User: The target is ATP synthase subunit delta from Marinilabiliaceae.

Target sequence: MNASLISVRYAKALFLLSKEKGAVEQVYGDMTVLLDYCNNVPEFDELLNSPVIKPGKKKKALKGVFEKRVNQLTLNFLTIMVNNKREPLLASIARNVIDFYKEEKNIKSVALYTAVPLEEDHLSRISEMLQQELNAKIQLTVRVRDKLIGGFVLMVDGKMIDATIANKLKELKKKLLS

Starting minibinder: MSDAERAERFREAMEQRSPELLEAYTRFRIRQMQGDGDDEEEEERRRRARERFERLGREFAERHGLGEHFEAFRRALE

Predicted starting complex, target first:
């Protein structure tokens, strides 16, 4: 079974429908909520992956958790996934919907690993530099790793950046620390 | 082979071989579940979504020799 392909296809179907219904922002938010539950609530993940819990019980649980938290379009989609026996794929589907949204909005996720915490004005300048260099909106996450020696690591959409952007960031760091 | 098994085979074939049909199916099912309104415009959207799904489903089924599986799949949706 090609589970990753199936997840992409269901995610694309939901994303396209959300655009048609003018609900893209709501569905994007709903997918972040769903993914958080999948990743951080072990009992929820166990429910989704159980081969012995009856579909009716899974649907009741999903409704109980999400009826007041997500758009009705999202809730209907979750029900269809249980009916199709694809609820184990919901984390992957949510990730793919989020990726489709970010691609459409030209948003790049940047993780900056640094040895020491950065001040807010330094973060703003780094974000501005990255916005210019990547020609995109930046979602910047900073993680402090005290074992880093004198530098930082920059990841864009899960991949390390090329040397040109890394060098420009080093030059900016020099300006900010001087 | 039971109707349930035929319906499952069709769903799997649709998922793996026809992105267009999967999108049509998903849109149709979501609109079907939303159908409590008296809005004539929304009822028309539901009707068009059903028609598109059924047309694409018949075309896919004929192309892949899945006619009986598609009919079982359709019955399971009722």
């Amino acid at each position: 079974m090609n589970a990753s392909l199936i997840s992409v296809r269901y995610a694309k179907a939901l994303f396209l429908l959300s655009k048609e219904k003018g609900a893209v922002e709501q569905v994007y938010g709903d997918m972040t909520v769903l993914l958080d539950y999948c990743n951080n609530v072990p009992e929820f993940d166990e429910l989704l992956n159980s081969p012995v819990i009856k579909p009716g019980k899974k649907k009741k649980a999903l409704k109980g958790v999400f009826e007041k938290r997500v758009n009705q379009l999202t809730l209907n989609f979750l029900t269809i996934m249980v009916n199709n026996k694809r609820e184990p794929l919901l984390a992957s589907i949510a990730r793919n919907v989020i990726d489709f949204y970010k691609e459409e909005k030209n948003i790049k996720s940047v993780a900056l690993y640094t040895a020491v915490p950065l001040e807010e004005d330094h973060l703003s300048r780094i974000s501005e530099m990255l916005q210019q260099e990547l020609n995109a909106k930046i979602q910047l996450t900073v993680r402090v790793r005290d074992k880093l020696i004198g530098g930082f690591v920059l990841m864009v959409d899960g991949k390390m950046i090329d040397a040109t952007i890394a060098n420009k960031l080093k030059e900016l760091k020099k300006k900010l620390l001087s | 082979m039971s109707d349930a098994e035929r319906a499952e085979r069709f769903r799997e074939a649709m998922e793996q071989r026809s992105p267009e049909l999967l999108e049509a199916y998903t849109r149709f099912r979501i609109r079907q579940m939303q159908g409590d309104g008296d809005d004539e415009e929304e009822e028309e959207r539901r009707r068009r979504a059903r028609e598109r799904f059924e047309r694409l489903g018949r075309e896919f089924a004929e192309r892949h020799g899945l006619g009986e599986h598609f009919e079982a799949f359709r019955r399971a949706l009722e």

Every structure and binding outcome here is a computed prediction, not a measurement.

Estimate whether the binder mutation Q34M improves, impairs or maintains binding.

Model: It likely impairs binding. Q34 sits in a loop and hydrogen-bonds to the target's K21, which methionine cannot do in the same way. The mutant has no reliable modelled pose, so that explanation is an inference.

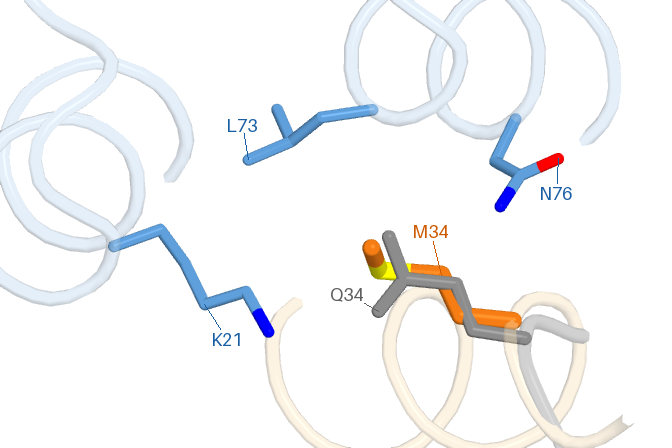
Q34M near the target's K21, L73 and N76, with the old side chain gray, the new one orange and target residues blue. Each close-up shows one of several predicted models, with close polar atoms joined by dashes; the text goes by what most predictions agree on, which may be fewer bonds.

User: Could R11D with R31W give the binder a tighter hold?

Model: No, the predicted hold is far looser. In helix 1, R11 lies against the target's N84 and hydrogen-bonds to its backbone. In helix 2, R31 forms a salt bridge with the target's E20. Neither replacement keeps that chemistry, but no dependable pose emerges and the blame cannot be divided.

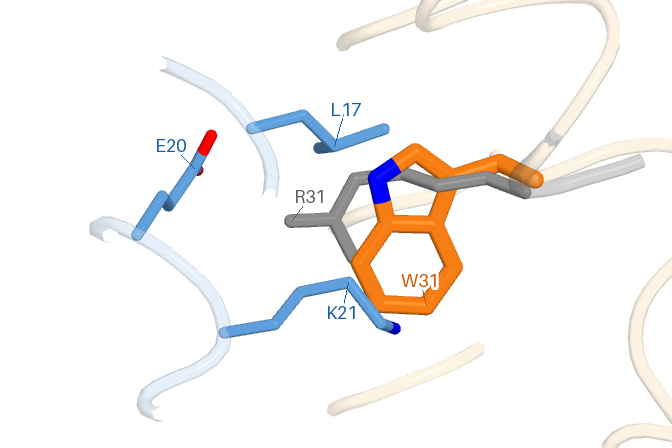
R31W beside the target's L17, E20 and K21.

User: If the binder carried E23T, would binding get stronger?

Model: No, it is expected to stay about the same. Both side chains rest on the target's A13 from helix 2, suggesting that this contact needs no charge. The parent keeps E23.

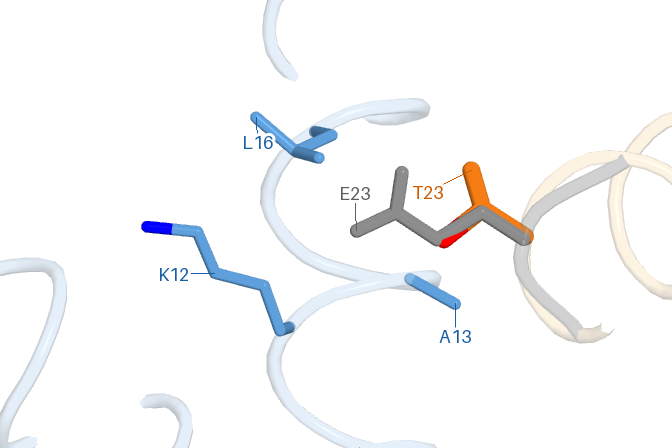
E23T with the target's K12, A13 and L16.

User: Would L22A tighten or loosen the grip?

Model: Loosen it, by prediction. L22, in helix 2, packs against the target's R9 and Y10. Alanine is probably too short to fill that space, though the mutant's placement is uncertain.

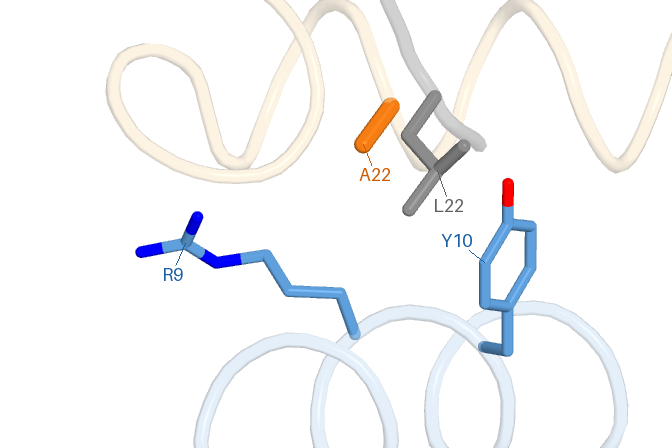
L22A next to the target's R9 and Y10.

User: Would E15D disrupt binding?

Model: Yes, predicted binding is severely disrupted. From helix 1, E15 touches the target's I6 and Y10, hydrogen-bonds to Y10 and forms a salt bridge with R86, while its backbone bonds to R9. Aspartate keeps the charge but is one carbon shorter, which may strain this network. The mutant yields no trustworthy pose to check.

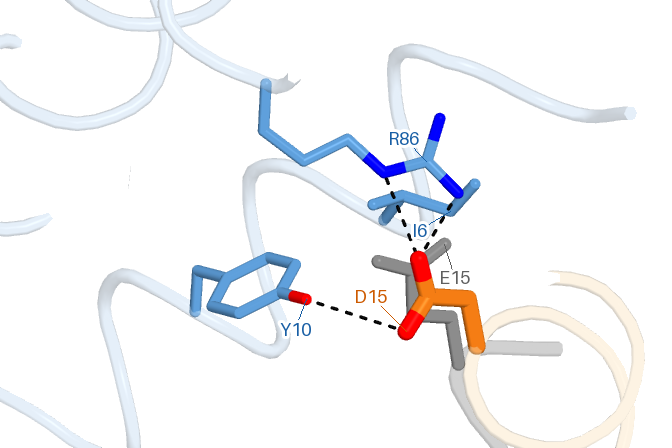
E15D among the target's I6, Y10 and R86.

User: Is the S18A, T26V mutant predicted to bind more strongly?

Model: Yes, it appears to bind far more strongly and becomes the parent. Loop position 18 only grazes the target's R9, before and after. In helix 2, T26 contacts the target's A13 and F77, and V26 adds Y10. Swapping a hydroxyl for a methyl plausibly suits this nonpolar patch, but neither mutation is tested alone.

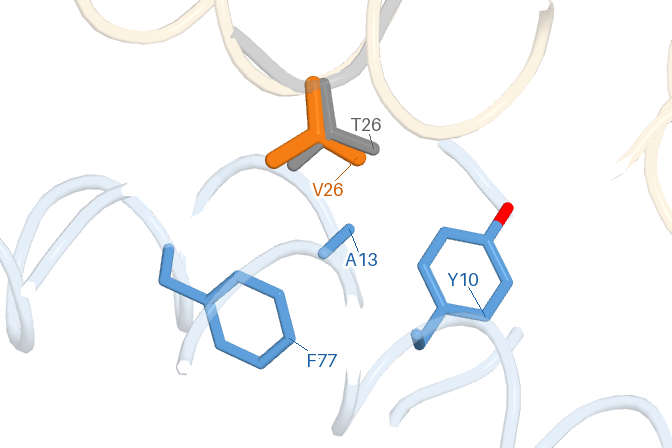
T26V against the target's Y10, A13 and F77.

User: Estimate whether V26A with R31A improves, impairs or maintains binding.

Model: It likely impairs binding greatly. A26 loses the target's Y10 and F77 and only brushes A13, while A31 gives up the salt bridge to the target's E20. Elsewhere, binder E8 loses a salt bridge to the target's K85, and binder R11 its hydrogen bond to N84. Either mutation, or both, could be responsible.

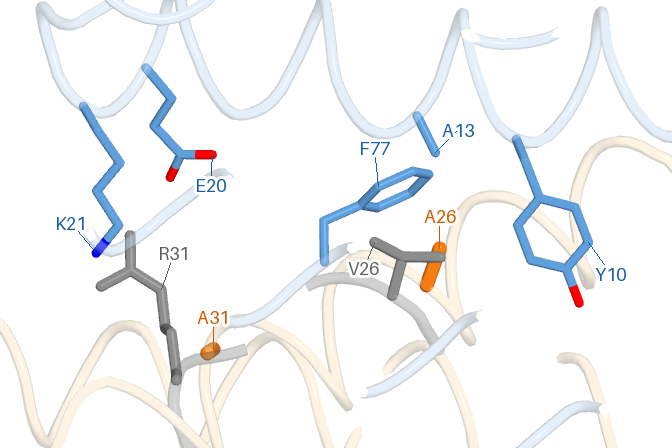
V26A and R31A with the target's Y10, A13, E20, K21 and F77.

User: Could L22Q give a tighter hold?

Model: No, the computed hold is far looser, with no reliable pose. Glutamine puts a polar amide where leucine meets the target's R9 and Y10. Together with L22A, this suggests the site needs nonpolar bulk.

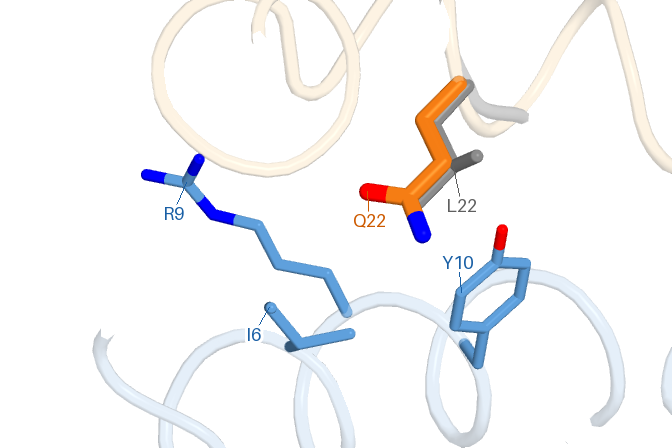
L22Q near the target's I6, R9 and Y10.

User: If the binder carried R17Y, would binding get stronger?

Model: No, predicted binding is about the same, and R17 stays. At this end of helix 1, either side chain only skims the target's R9, so its identity seems to matter little.

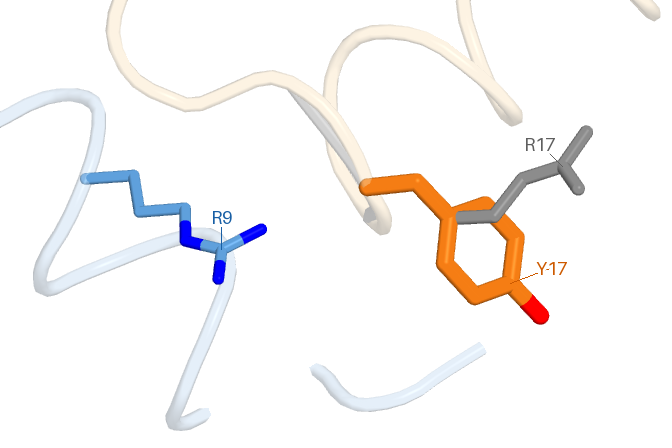
R17Y beside the target's R9.

User: Would E8R tighten or loosen the grip?

Model: It is predicted to tighten it, and this mutant becomes the parent. E8, in helix 1, forms a salt bridge with the target's K85, whereas R8 makes no lasting target contact. The contacts do not explain the gain.

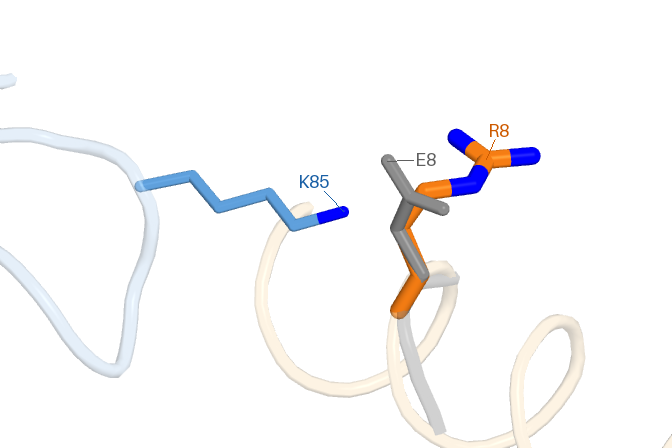
E8R and the target's K85.

User: Would Q34R disrupt binding?

Model: Yes, modelled binding weakens. The hydrogen bond to the target's K21 is gone, and the binder adopts a different pose, with R34 bonding to the backbone of the target's E133. Like methionine, arginine may be a poor partner for lysine, here because both are positive.

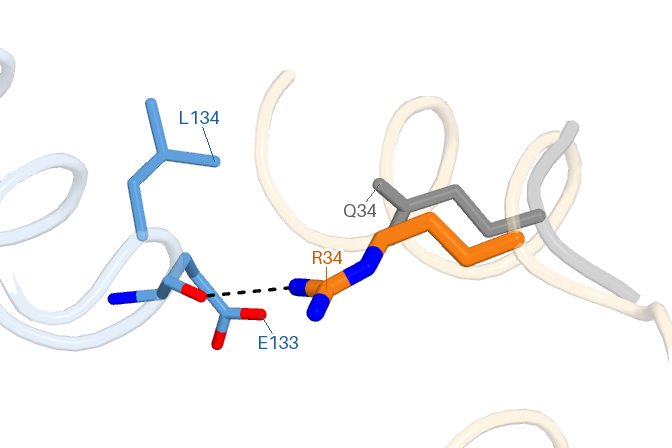
Q34R near the target's E133 and L134, with the old binder laid onto the new pose.

User: Is the E42M mutant predicted to bind more strongly?

Model: No, it appears to bind more weakly. Position 42, in helix 3, has no steady hold on the target with either residue. Binder I30 even gains a contact with the target's N76, so the contacts leave this loss unexplained.

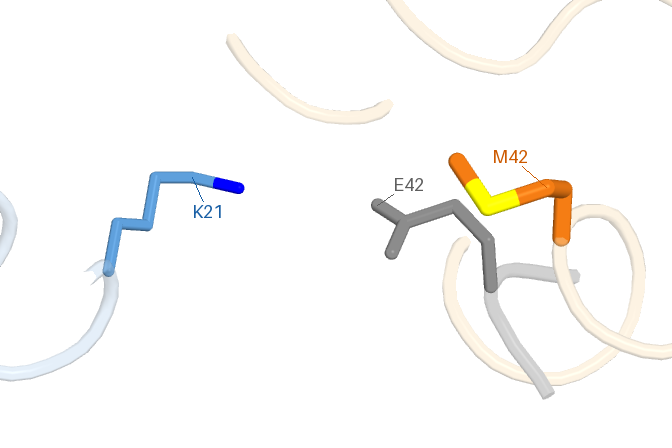
E42M with the target's K21.

User: Estimate whether Y25T improves, impairs or maintains binding.

Model: It likely impairs binding. Y25 reaches from helix 2 to lie against the target's N84 and hydrogen-bond to it. T25 does neither, presumably because its hydroxyl sits on too short a side chain.

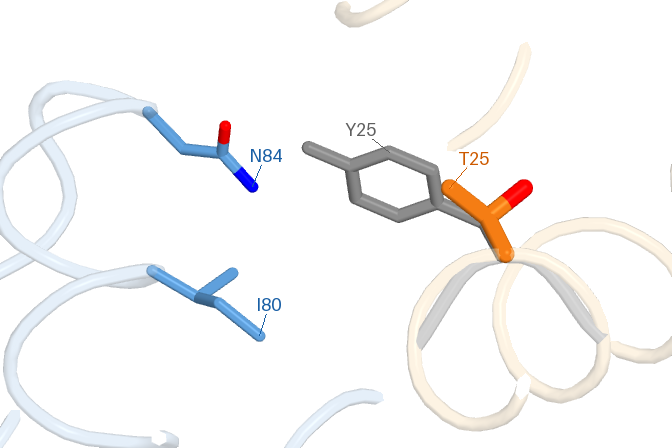
Y25T near the target's I80 and N84.

User: Could A18I give a tighter hold?

Model: No, the expected hold is far looser. Alanine's faint contact with the target's R9 disappears and the pose shifts. A bulky, branched residue may distort this binder loop, although the contacts alone do not show that.

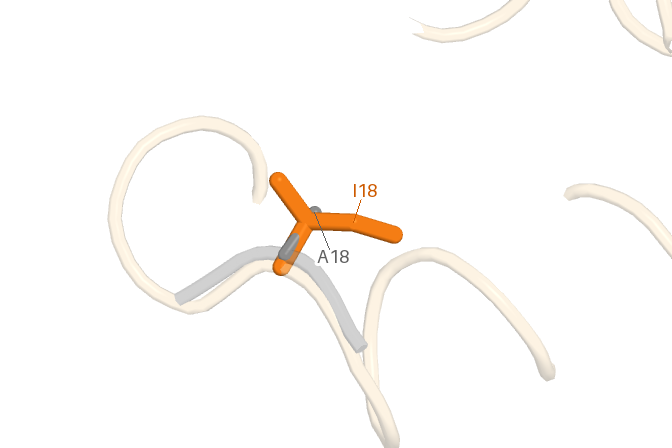
A18I, with the old binder laid onto the new pose and no target residue close enough to draw.

User: If the current parent carried E15D, would binding get stronger?

Model: No, it is again predicted to weaken sharply. This time D15 retains all of glutamate's contacts with the target's I6, R9, Y10 and R86. The shorter side chain may make them with poorer geometry, but the contacts themselves reveal no cause.

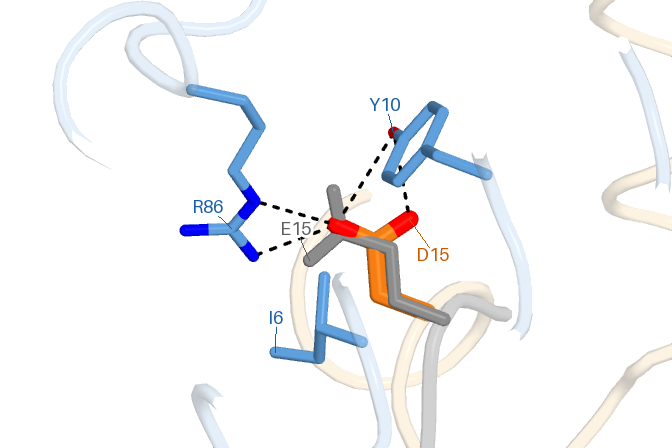
E15D with the target's I6, Y10 and R86.

User: Would R31E tighten or loosen the grip?

Model: Tighten it, by prediction, and the mutation carries forward. R31 pairs with the target's E20 but sits near its positive K21. E31 forms a salt bridge with K21 instead, and turning that repulsion into attraction probably helps. Binder I30 also picks up the target's N76, while binder R45 comes near the like-charged K21.

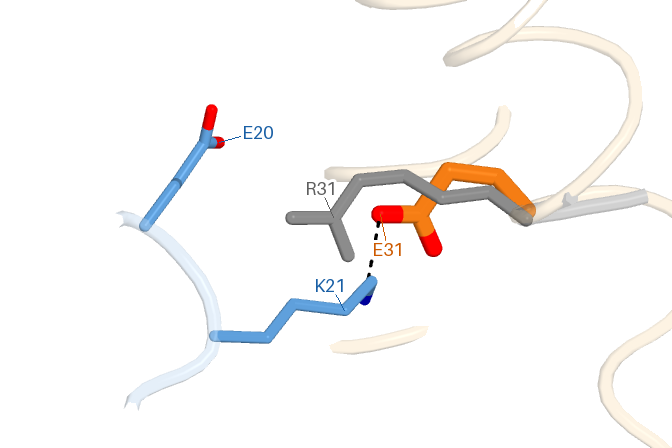
R31E beside the target's E20 and K21.

User: Would R29A disrupt binding?

Model: Yes, computed binding is weaker. Both residues contact the target's I80 from helix 2, but the neighbouring binder I30 loses the target's N76. Arginine's long chain may cover I80 more fully and help seat the helix.

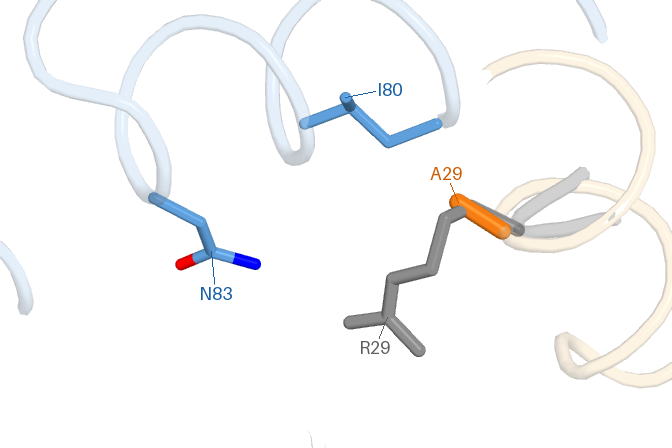
R29A near the target's I80 and N83.

User: Is the E31S mutant predicted to bind more strongly?

Model: No, it appears to bind far more weakly. Serine loses the salt bridge to the target's K21, makes no stable contact of its own, and the binder takes a different pose. Merely avoiding a positive charge here seems insufficient, and a charge pair may help anchor this end of helix 2.

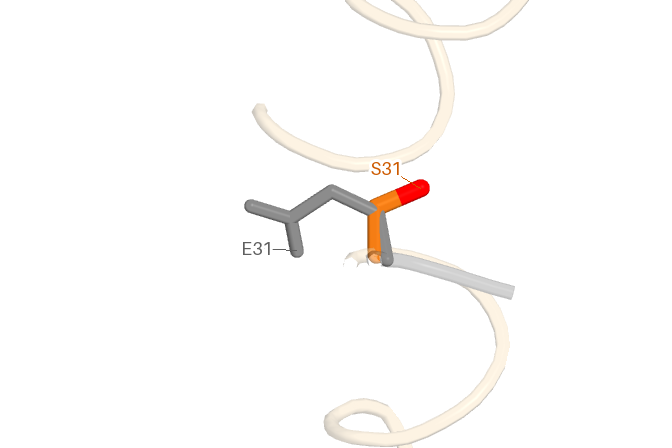
E31S, with the old binder laid onto the new pose and no target residue near enough to show.

User: Which design is best overall, and what does this target want?

Model: The best carries E8R, S18A, T26V and R31E. It is predicted to bind far more strongly than the start, with a confidently modelled interface.

Final sequence: MSDAERARRFREAMEQRAPELLEAYVRFRIEQMQGDGDDEEEEERRRRARERFERLGREFAERHGLGEHFEAFRRALE

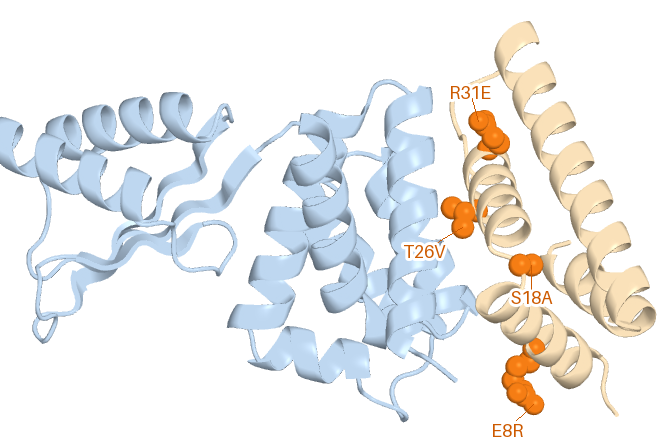
The final complex, with the target pale blue, the binder pale orange and side chains that differ from the start as orange spheres.

The predictions favor a nonpolar stripe along binder helix 2: L22 against the target's R9 and Y10, V26 against Y10, A13 and F77, and I30 and M33 around I80, though those last two are never varied. Long side chains flank it, with binder Y25 reaching the target's N84 and binder R29 lying on I80.

At the edges, they favor glutamate at binder position 15, for the target's Y10 and R86, and at 31, for its K21. Arginine is preferred to glutamate at binder position 8 for unclear reasons, while 17 and 23 each tolerate the one substitution tried.

They disfavor shortening binder positions 15, 22, 25, 29 or 31, making 22 polar, or putting a bulky residue at 18. Methionine at 42 and methionine or arginine at 34 also fare worse, although neither position contacts the target steadily in the final model.